# Designing a minibinder for a PhnB-like domain-containing protein

The target is a PhnB-like domain-containing protein.

Target sequence: MTLAKNTVCIWYDRDAEEAARFYSTVFPDTELKAVHRAPSDYPAGKAGDVLTVDFTVAGIPCIGLNGGPAFKHSEAFSFQIATEDQEETDRYWNAIVGNGGQESACGWCKDKWGINWQITPSTLTEAMAAGGEEAKRAFEAMMEMGKIDVARIDAARRG

Starting binder: SSAEARRSVTIARSLGFIVKEAGPEQGEAVLEHMKNMVEIFGKSNVKEVIASALEHLAKKDKKHSGEYKSLLAELRRKQ

The two are predicted to dock like this:
């Protein structure tokens, strides 16, 4: 088997398999590929426990490591997920926040395991790419939001 | 380009988050970040987004308000 040149390694306390299965219910091109069990005891667990999980997130190869409680995730890493419309935005946002996650400002949220996500509708990307007053108005509107409201961004773009 | 659009939205989302969520303990780091934003991206399509973030930070972070106002003036002198 040829390994991907770049694989995102994600530290979990012990729920890497649960997390990967959850992501597979939410995002396209996202699936659990393999589950590997520890051959012997290790600091965060015991022989036979799920040690690593190979999965994808929107086509990006990842490996989840059940490494125990030593490390916490922060906003220093996030997945930026593009969406086409409000329905797709709601679907991803509500899945993350509604299954043990936590909403935050400006389209940021955390999942149950502390991983950060930015759910990013194309209208917001287009507004920022346009620059000038359109970008400024969209930015101002976004700062009043948690989950991005596509209609409000569109209205802000028009001025 | 699509790469430029992704960079622009990434910058905007990060600046929005900083304005809304950064606390006093991050104040010096945020100021240094904004100096870099003005220098690196002050002539780019996110210029007005950076300006808006500076205006909000000047109001929110009283300790560094003068420095944010100075950065805003510097930004507006860029072409």
């Amino acid at each position: 088997m040829t390994l991907a040149k770049n694989t995102v390694c994600i530290w979990y306390d012990r729920d890497a398999e649960e997390a990967a299965r959850f992501y597979s219910t939410v995002f396209p091109d996202t699936e659990l590929k393999a589950v590997h069990r520890a051959p012997s005891d290790y600091p965060a667990g015991k022989a036979g426990d799920v040690l690593t999980v190979d999965f994808t997130v929107a086509g990006i190869p990842c490996i989840g490591l059940n490494g125990g409680p030593a490390f916490k995730h922060s906003e220093a890493f996030s997945f930026q997920i593009a969406t086409e419309d409000q329905e797709e935005t709601d679907r991803y946002w509500n899945a993350i926040v509604g299954n043990g996650g936590q909403e935050s400002a400006c389209g940021w949220c955390k999942d149950k395991w502390g991983i950060n996500w930015q759910i990013t509708p194309s209208t917001l990307t287009e507004a920022m790419a346009a620059g000038g007053e359109e970008a400024k108005r969209a930015f101002e509107a976004m700062m009043e939001m948690g989950k991005i409201d596509v209609a409000r961004i569109d209205a802000a773009r028009r001025g | 380009s699509s790469a430029e659009a992704r960079r622009s939205v990434t910058i905007a989302r990060s600046l929005g988050f900083i304005v809304k969520e950064a606390g006093p303990e991050q104040g010096e780091a945020v100021l240094e970040h904004m100096k870099n934003m003005v220098e690196i991206f002050g002539k780019s399509n996110v210029k007005e987004v950076i300006a808006s973030a500076l205006e909000h930070l000047a109001k929110k972070d009283k300790k560094h308000s003068g420095e944010y106002k100075s950065l805003l003036a510097e930004l507006r002198r860029k072409q």

All structures and outcomes here are computed predictions, and none has been checked by experiment.

## 1. R13Y, L15R and V49M

Problem: What happens with R13Y and L15R in the binder's helix 1, plus V49M in helix 3?

Solution: The modelled interaction gets weaker. Originally, R13 hydrogen-bonds to the target's T120 and the backbone of C106, G107 and I119, while L15 and V49 lie against target F139. The mutant cannot be placed reliably, so its contacts are unknown and no single substitution can be blamed.

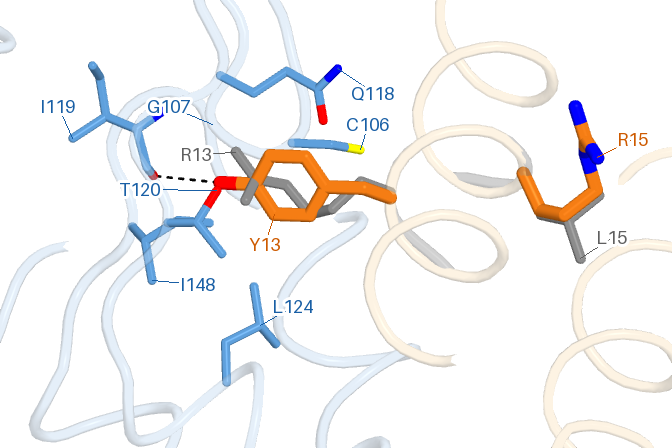
R13Y and L15R near target C106, G107, T120 and L124, with old side chains gray, new ones orange and target residues blue. Here and below, any dashes link polar atoms that lie close in one sampled model; the text goes by what most predictions agree on, which may be fewer bonds.

## 2. A12Y

Problem: How does helix 1 respond to A12Y alone?

Solution: This weakens the modelled interaction. The binder's small A12 rests against target M128. A tyrosine ring may be too large there, though the predicted complex is too uncertain to show a clash.

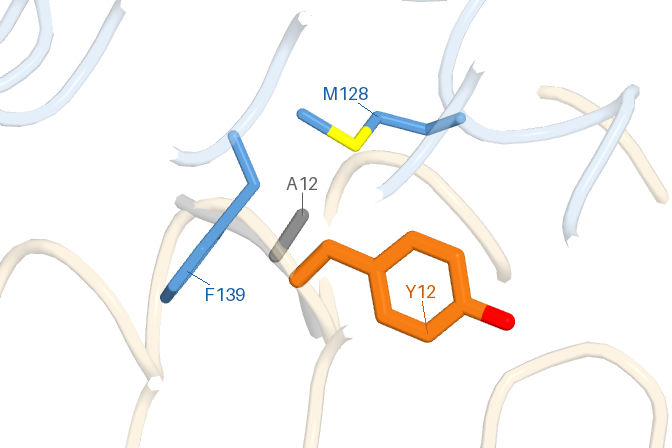
A12Y with target M128 and F139.

## 3. T10N and E21I

Problem: What do T10N and E21I, both in helix 1, do together?

Solution: The result is a weaker modelled interaction. In the starting binder, T10 hydrogen-bonds to target Q80 and E21 touches target A105. No dependable binding geometry emerges for the mutant, leaving the cause open.

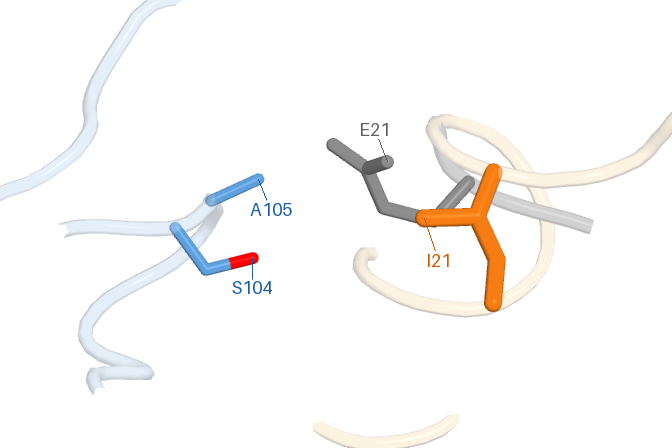
E21I beside target S104 and A105.

## 4. F17V

Problem: What if F17V replaces a ring in helix 1 with a short, branched side chain?

Solution: The modelled interaction is essentially unchanged, and the starting design remains the current lead. F17 touches the target's E75 and W108, whereas valine reaches only W108. Elsewhere, binder E48 gains contact with target K136 and binder E21 leaves A105. The ring appears dispensable.

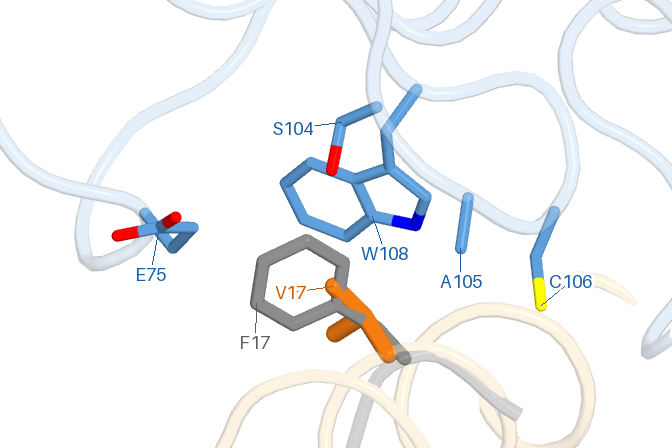
F17V near target E75 and W108.

## 5. R13H, F17L and K78R

Problem: How does the binder fare with R13H and F17L in helix 1 and K78R in helix 4?

Solution: The modelled interaction gets much stronger, and this mutant becomes the current lead. H13 keeps hydrogen bonds to the target's C106, W108 and T120 and now touches Q118, but gives up those to G107 and I119 and the packing against L124 and M142. L17 still meets target E75 and W108, and position 78 makes no lasting contact.

Removing arginine's charge from a partly nonpolar site may help, but the three substitutions share the credit.

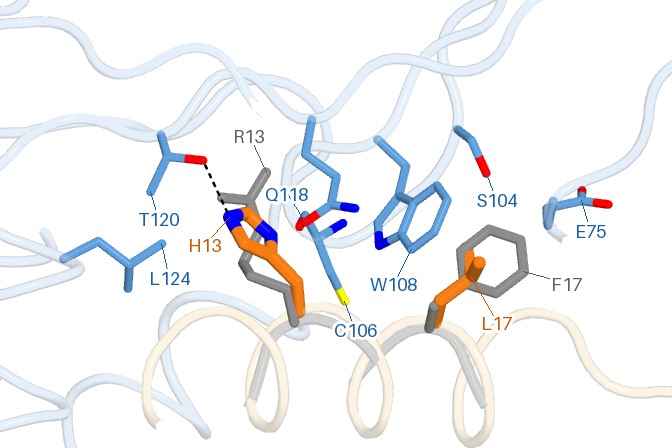
R13H and F17L among target E75, C106, W108, Q118 and T120.

## 6. A5S, A12F and E48Q

Problem: What follows from A5S and A12F in helix 1, with E48Q in helix 3?

Solution: A much weaker modelled interaction follows. Residue 5 still only grazes the target, and Q48 removes a likely repulsion with target E133. F12 reaches beyond target M128 to L124, F139 and M142, while binder N45 shifts its hydrogen bond from target A129 to G132. Given the A12Y result, the ring may be wedging the partners out of position. More contact need not mean a better fit.

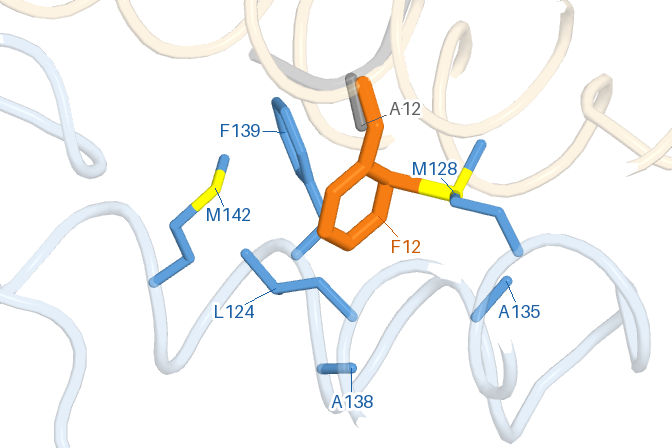
A12F among target L124, M128, F139 and M142.

## 7. H13M

Problem: What is the effect of H13M in helix 1?

Solution: It strengthens the modelled interaction, giving a new current lead. Methionine loses histidine's hydrogen bonds to target C106 and T120 but keeps the backbone bond to W108. It still lies against G107, Q118 and T120, and adds L124. A flexible, nonpolar chain seems to fill this site well enough to outweigh the lost bonds.

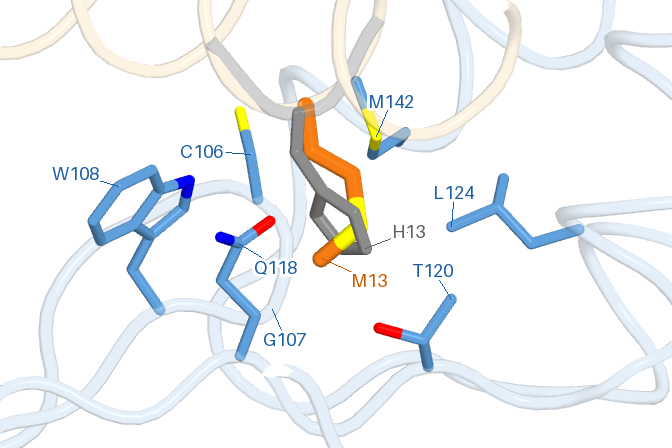
H13M among target G107, W108, Q118, T120 and L124.

## 8. S8W and A12I

Problem: Where do S8W and A12I, a turn apart on helix 1, take the design?

Solution: The modelled interaction becomes much weaker. Both positions still touch target M128, and I12 also reaches F139. In the binder's loop, N45 trades its hydrogen bond to the M128 backbone for one to G132. Extra bulk around M128 probably displaces the binder, though either substitution could be responsible.

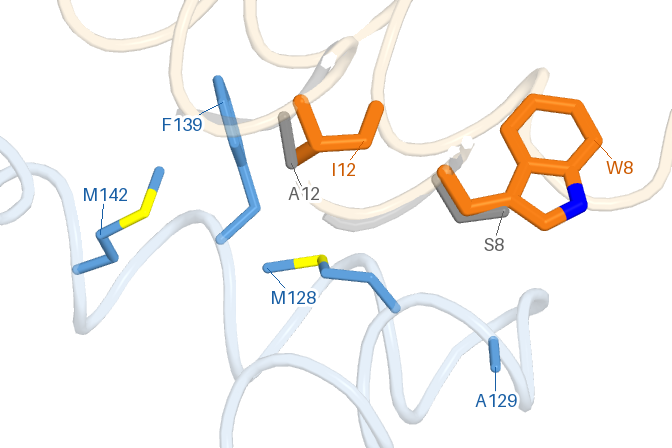
S8W and A12I near target M128 and F139.

## 9. S8G, L17E and E55R

Problem: What about S8G and L17E in helix 1, together with E55R in helix 3?

Solution: Here the modelled interaction weakens greatly. G8 nearly loses touch with target M128, and glycine tends to destabilize helices. E17 gains hydrogen bonds to target S104 and the A105 backbone, but brings its negative charge near E75. R55 merely swaps one like-charged target neighbour, E140, for another, K136. Any of these could contribute.

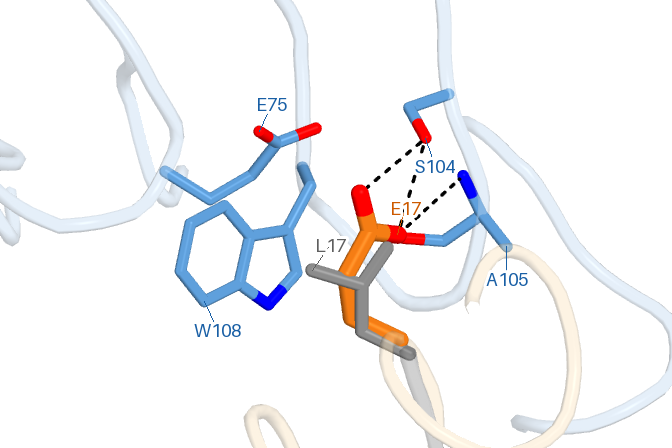
L17E with target E75, S104, A105 and W108.

## 10. S52A

Problem: What does removing a hydroxyl from helix 3 with S52A do?

Solution: The modelled interaction holds about steady, and the current lead is kept. Alanine still sits against target F139 but cannot hydrogen-bond to E140, and binder N45 loses its bond to the M128 backbone. The serine's bond seems worth little, perhaps because water can take its place.

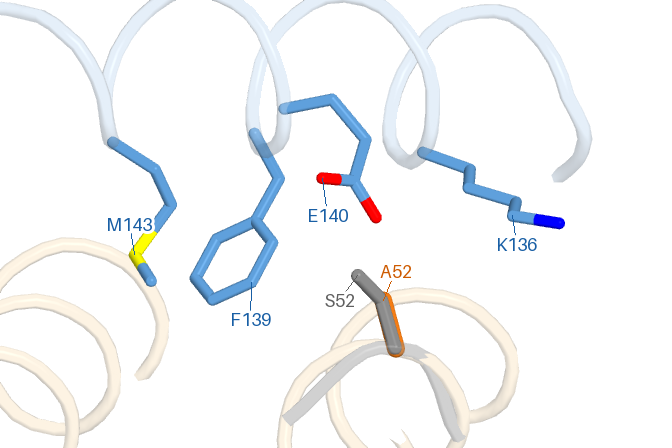
S52A beside target F139 and E140.

## 11. T10V and M13Y

Problem: How do T10V and M13Y in helix 1 compare with the current lead?

Solution: They make the modelled interaction much weaker. Valine resembles threonine in shape but lacks the hydroxyl, and the hydrogen bond to target Q80 disappears. Y13 reaches target M142 but leaves G107, while binder V9 loses L124 and N45 loses its bond to M128. The missing Q80 bond, an awkward fit for the large ring, or both may be at work.

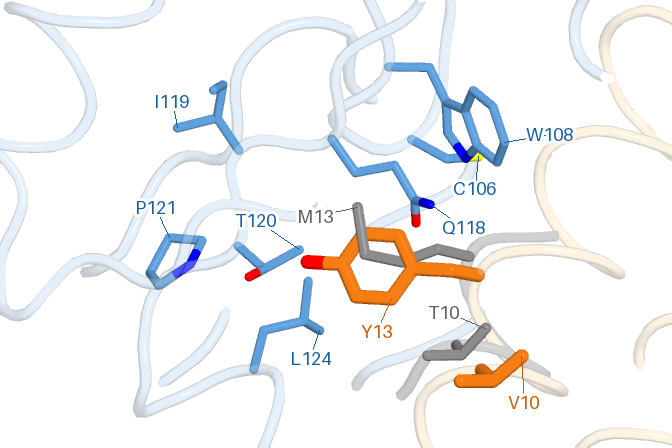
M13Y and T10V, shown with target W108, Q118, T120 and L124.

## 12. L15M, L17V and N45S

Problem: What comes of L15M and L17V in helix 1, plus N45S in the loop?

Solution: The modelled interaction comes out weaker. M15 stays against target F139, and V17 keeps W108 but loses E75. The shorter S45 no longer makes asparagine's hydrogen bonds to the backbone of target M128 and A129. Since valine at 17 was tolerated earlier, N45S is a plausible cause, though it is not isolated.

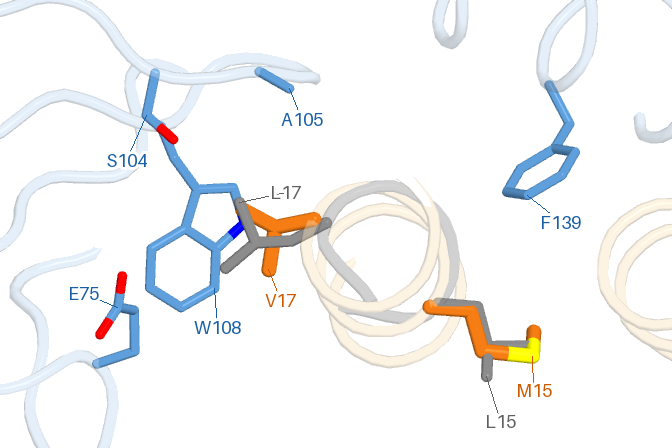
L17V and L15M near target E75, W108 and F139.

## 13. G16L

Problem: What happens when G16L adds a side chain to helix 1?

Solution: The modelled interaction gets far weaker. Glycine only brushes the target's C106, F139, M142 and M143, whereas leucine presses against them all. Meanwhile, binder V9 loses target T120, M13 loses L124, and A53 loses F139. Leucine probably props the surfaces apart where glycine allows a close approach.

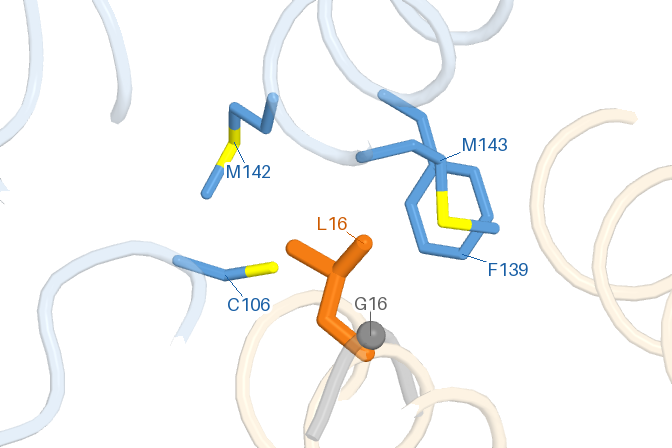
G16L among target C106, F139, M142 and M143.

## 14. M13L and K20I

Problem: How does helix 1 take M13L and K20I?

Solution: Together they weaken the modelled interaction. L13 retains most of methionine's contacts but misses target G107. I20 still touches target A105, yet loses lysine's packing against M143 and its hydrogen bond to that residue's backbone. Binder E21 gains a bond to target S104, apparently without compensating. The longer, unbranched side chains may reach better at either position.

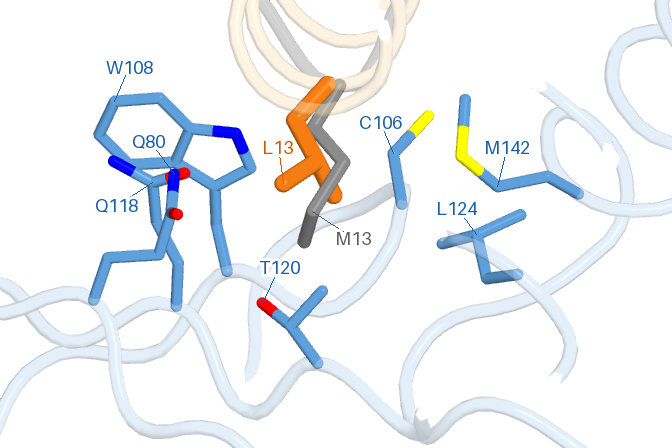
M13L with target W108, Q118, T120 and L124.

## 15. A12L, L17M and V49A

Problem: What results from A12L and L17M in helix 1, with V49A in helix 3?

Solution: The modelled interaction is much weaker. L12 extends past target M128 to F139, M17 exchanges target E75 for S104 while keeping W108, and A49 holds F139 but loses A135. Crowding at 12 would fit every larger residue tried there, although thinner packing at 49 may also matter.

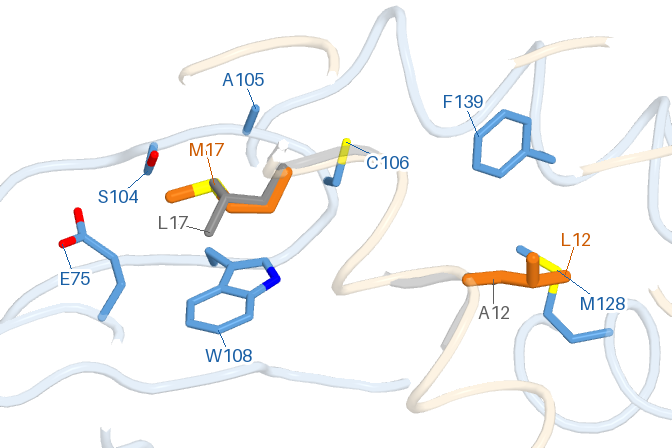
L17M and A12L near target S104, W108, M128 and F139.

## 16. R6Q

Problem: What difference does R6Q make early in helix 1?

Solution: The modelled interaction barely changes, so the current lead stands. Arginine only skims the target's Q80 and T125, while glutamine hydrogen-bonds to Q80. A bond at the rim may be worth little more than the bonds to water it replaces.

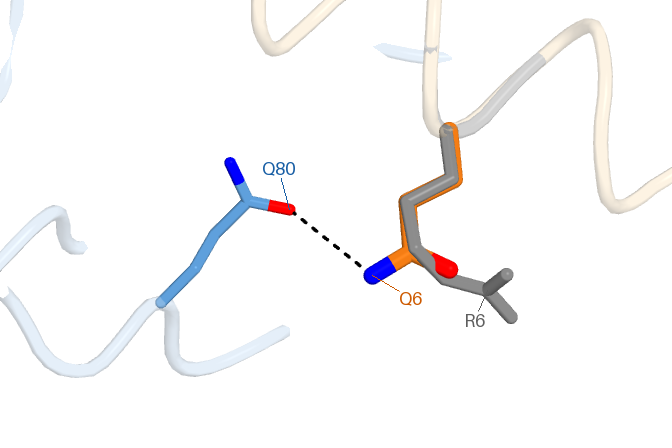
R6Q beside target Q80.

## 17. V9H, G16R and L17W

Problem: How does the design respond to V9H, G16R and L17W in helix 1?

Solution: The modelled interaction weakens sharply, and no trustworthy arrangement of the complex is found. In the current lead, V9 nestles among target T120, L124, T125 and M128, and L17 meets E75 and W108. Arginine at 16 may cause crowding, as leucine seemed to, but the new contacts are unknown.

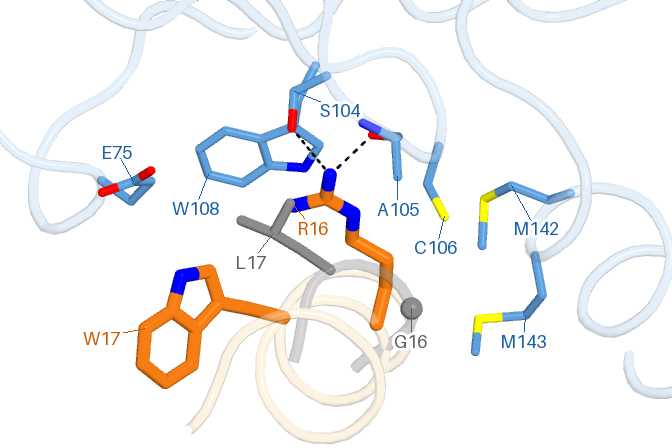
G16R and L17W with target E75, C106, W108, M142 and M143.

## 18. I40Q and S52A

Problem: What happens when I40Q in helix 2 accompanies S52A in helix 3?

Solution: The modelled interaction gets stronger, and this mutant becomes the current lead. A52 again keeps target F139 and drops the hydrogen bond to E140. Since S52A alone made little difference, the gain points to I40Q or the pairing. Neither I40 nor Q40 has a lasting target contact, so the contacts do not explain it.

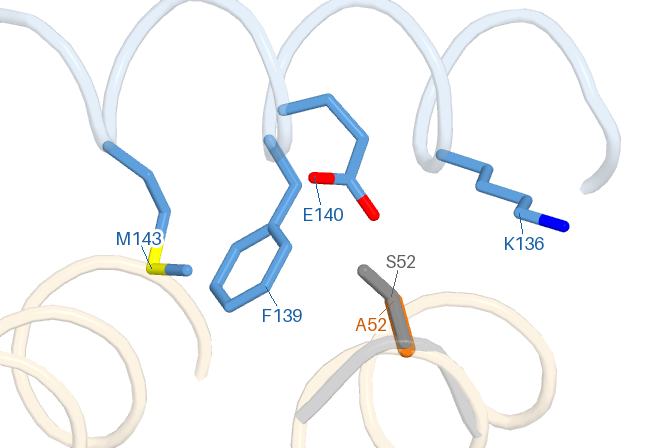
S52A next to target K136, F139 and E140.

## What this target wants from a binder

The best design carries R13M, F17L, I40Q, S52A and K78R, and its modelled interaction is much stronger than the starting binder's.

Final binder: SSAEARRSVTIAMSLGLIVKEAGPEQGEAVLEHMKNMVEQFGKSNVKEVIAAALEHLAKKDKKHSGEYKSLLAELRRRQ

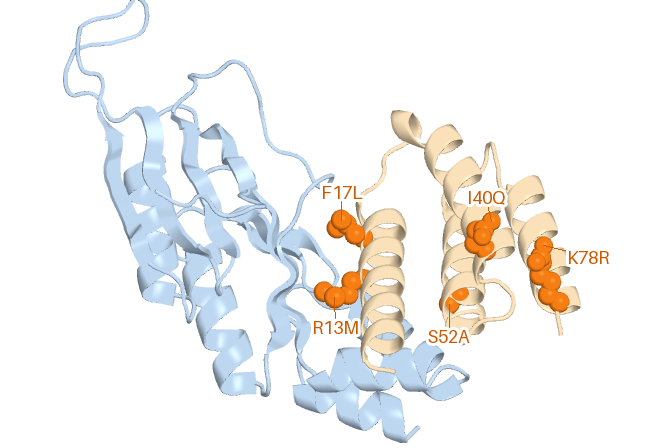
The final complex, with the target pale blue, the binder pale orange and side chains that differ from the start as orange spheres.

The predictions favor nonpolar packing along binder helices 1 and 3. Position 13 does best with flexible methionine against target G107, Q118, T120 and L124. V9 covers target L124 and M128, while L15, V49, A52 and A53 gather around F139. An uncharged, nonpolar residue such as leucine suits position 17, beside target E75 and W108.

The favored design also retains hydrogen bonds from binder T10 to target Q80, K20 to the M143 backbone, N45 to the M128 and A129 backbone, and H56 to E140. None of these residues was changed alone, so their individual worth is uncertain.

Above all, the predictions favor keeping binder A12 and G16 small. They also caution against bulk at 8, tyrosine at 13 and a negative charge at 17, though those were tried only in combinations. On this target, added contacts appear to help only when they leave the surrounding fit intact.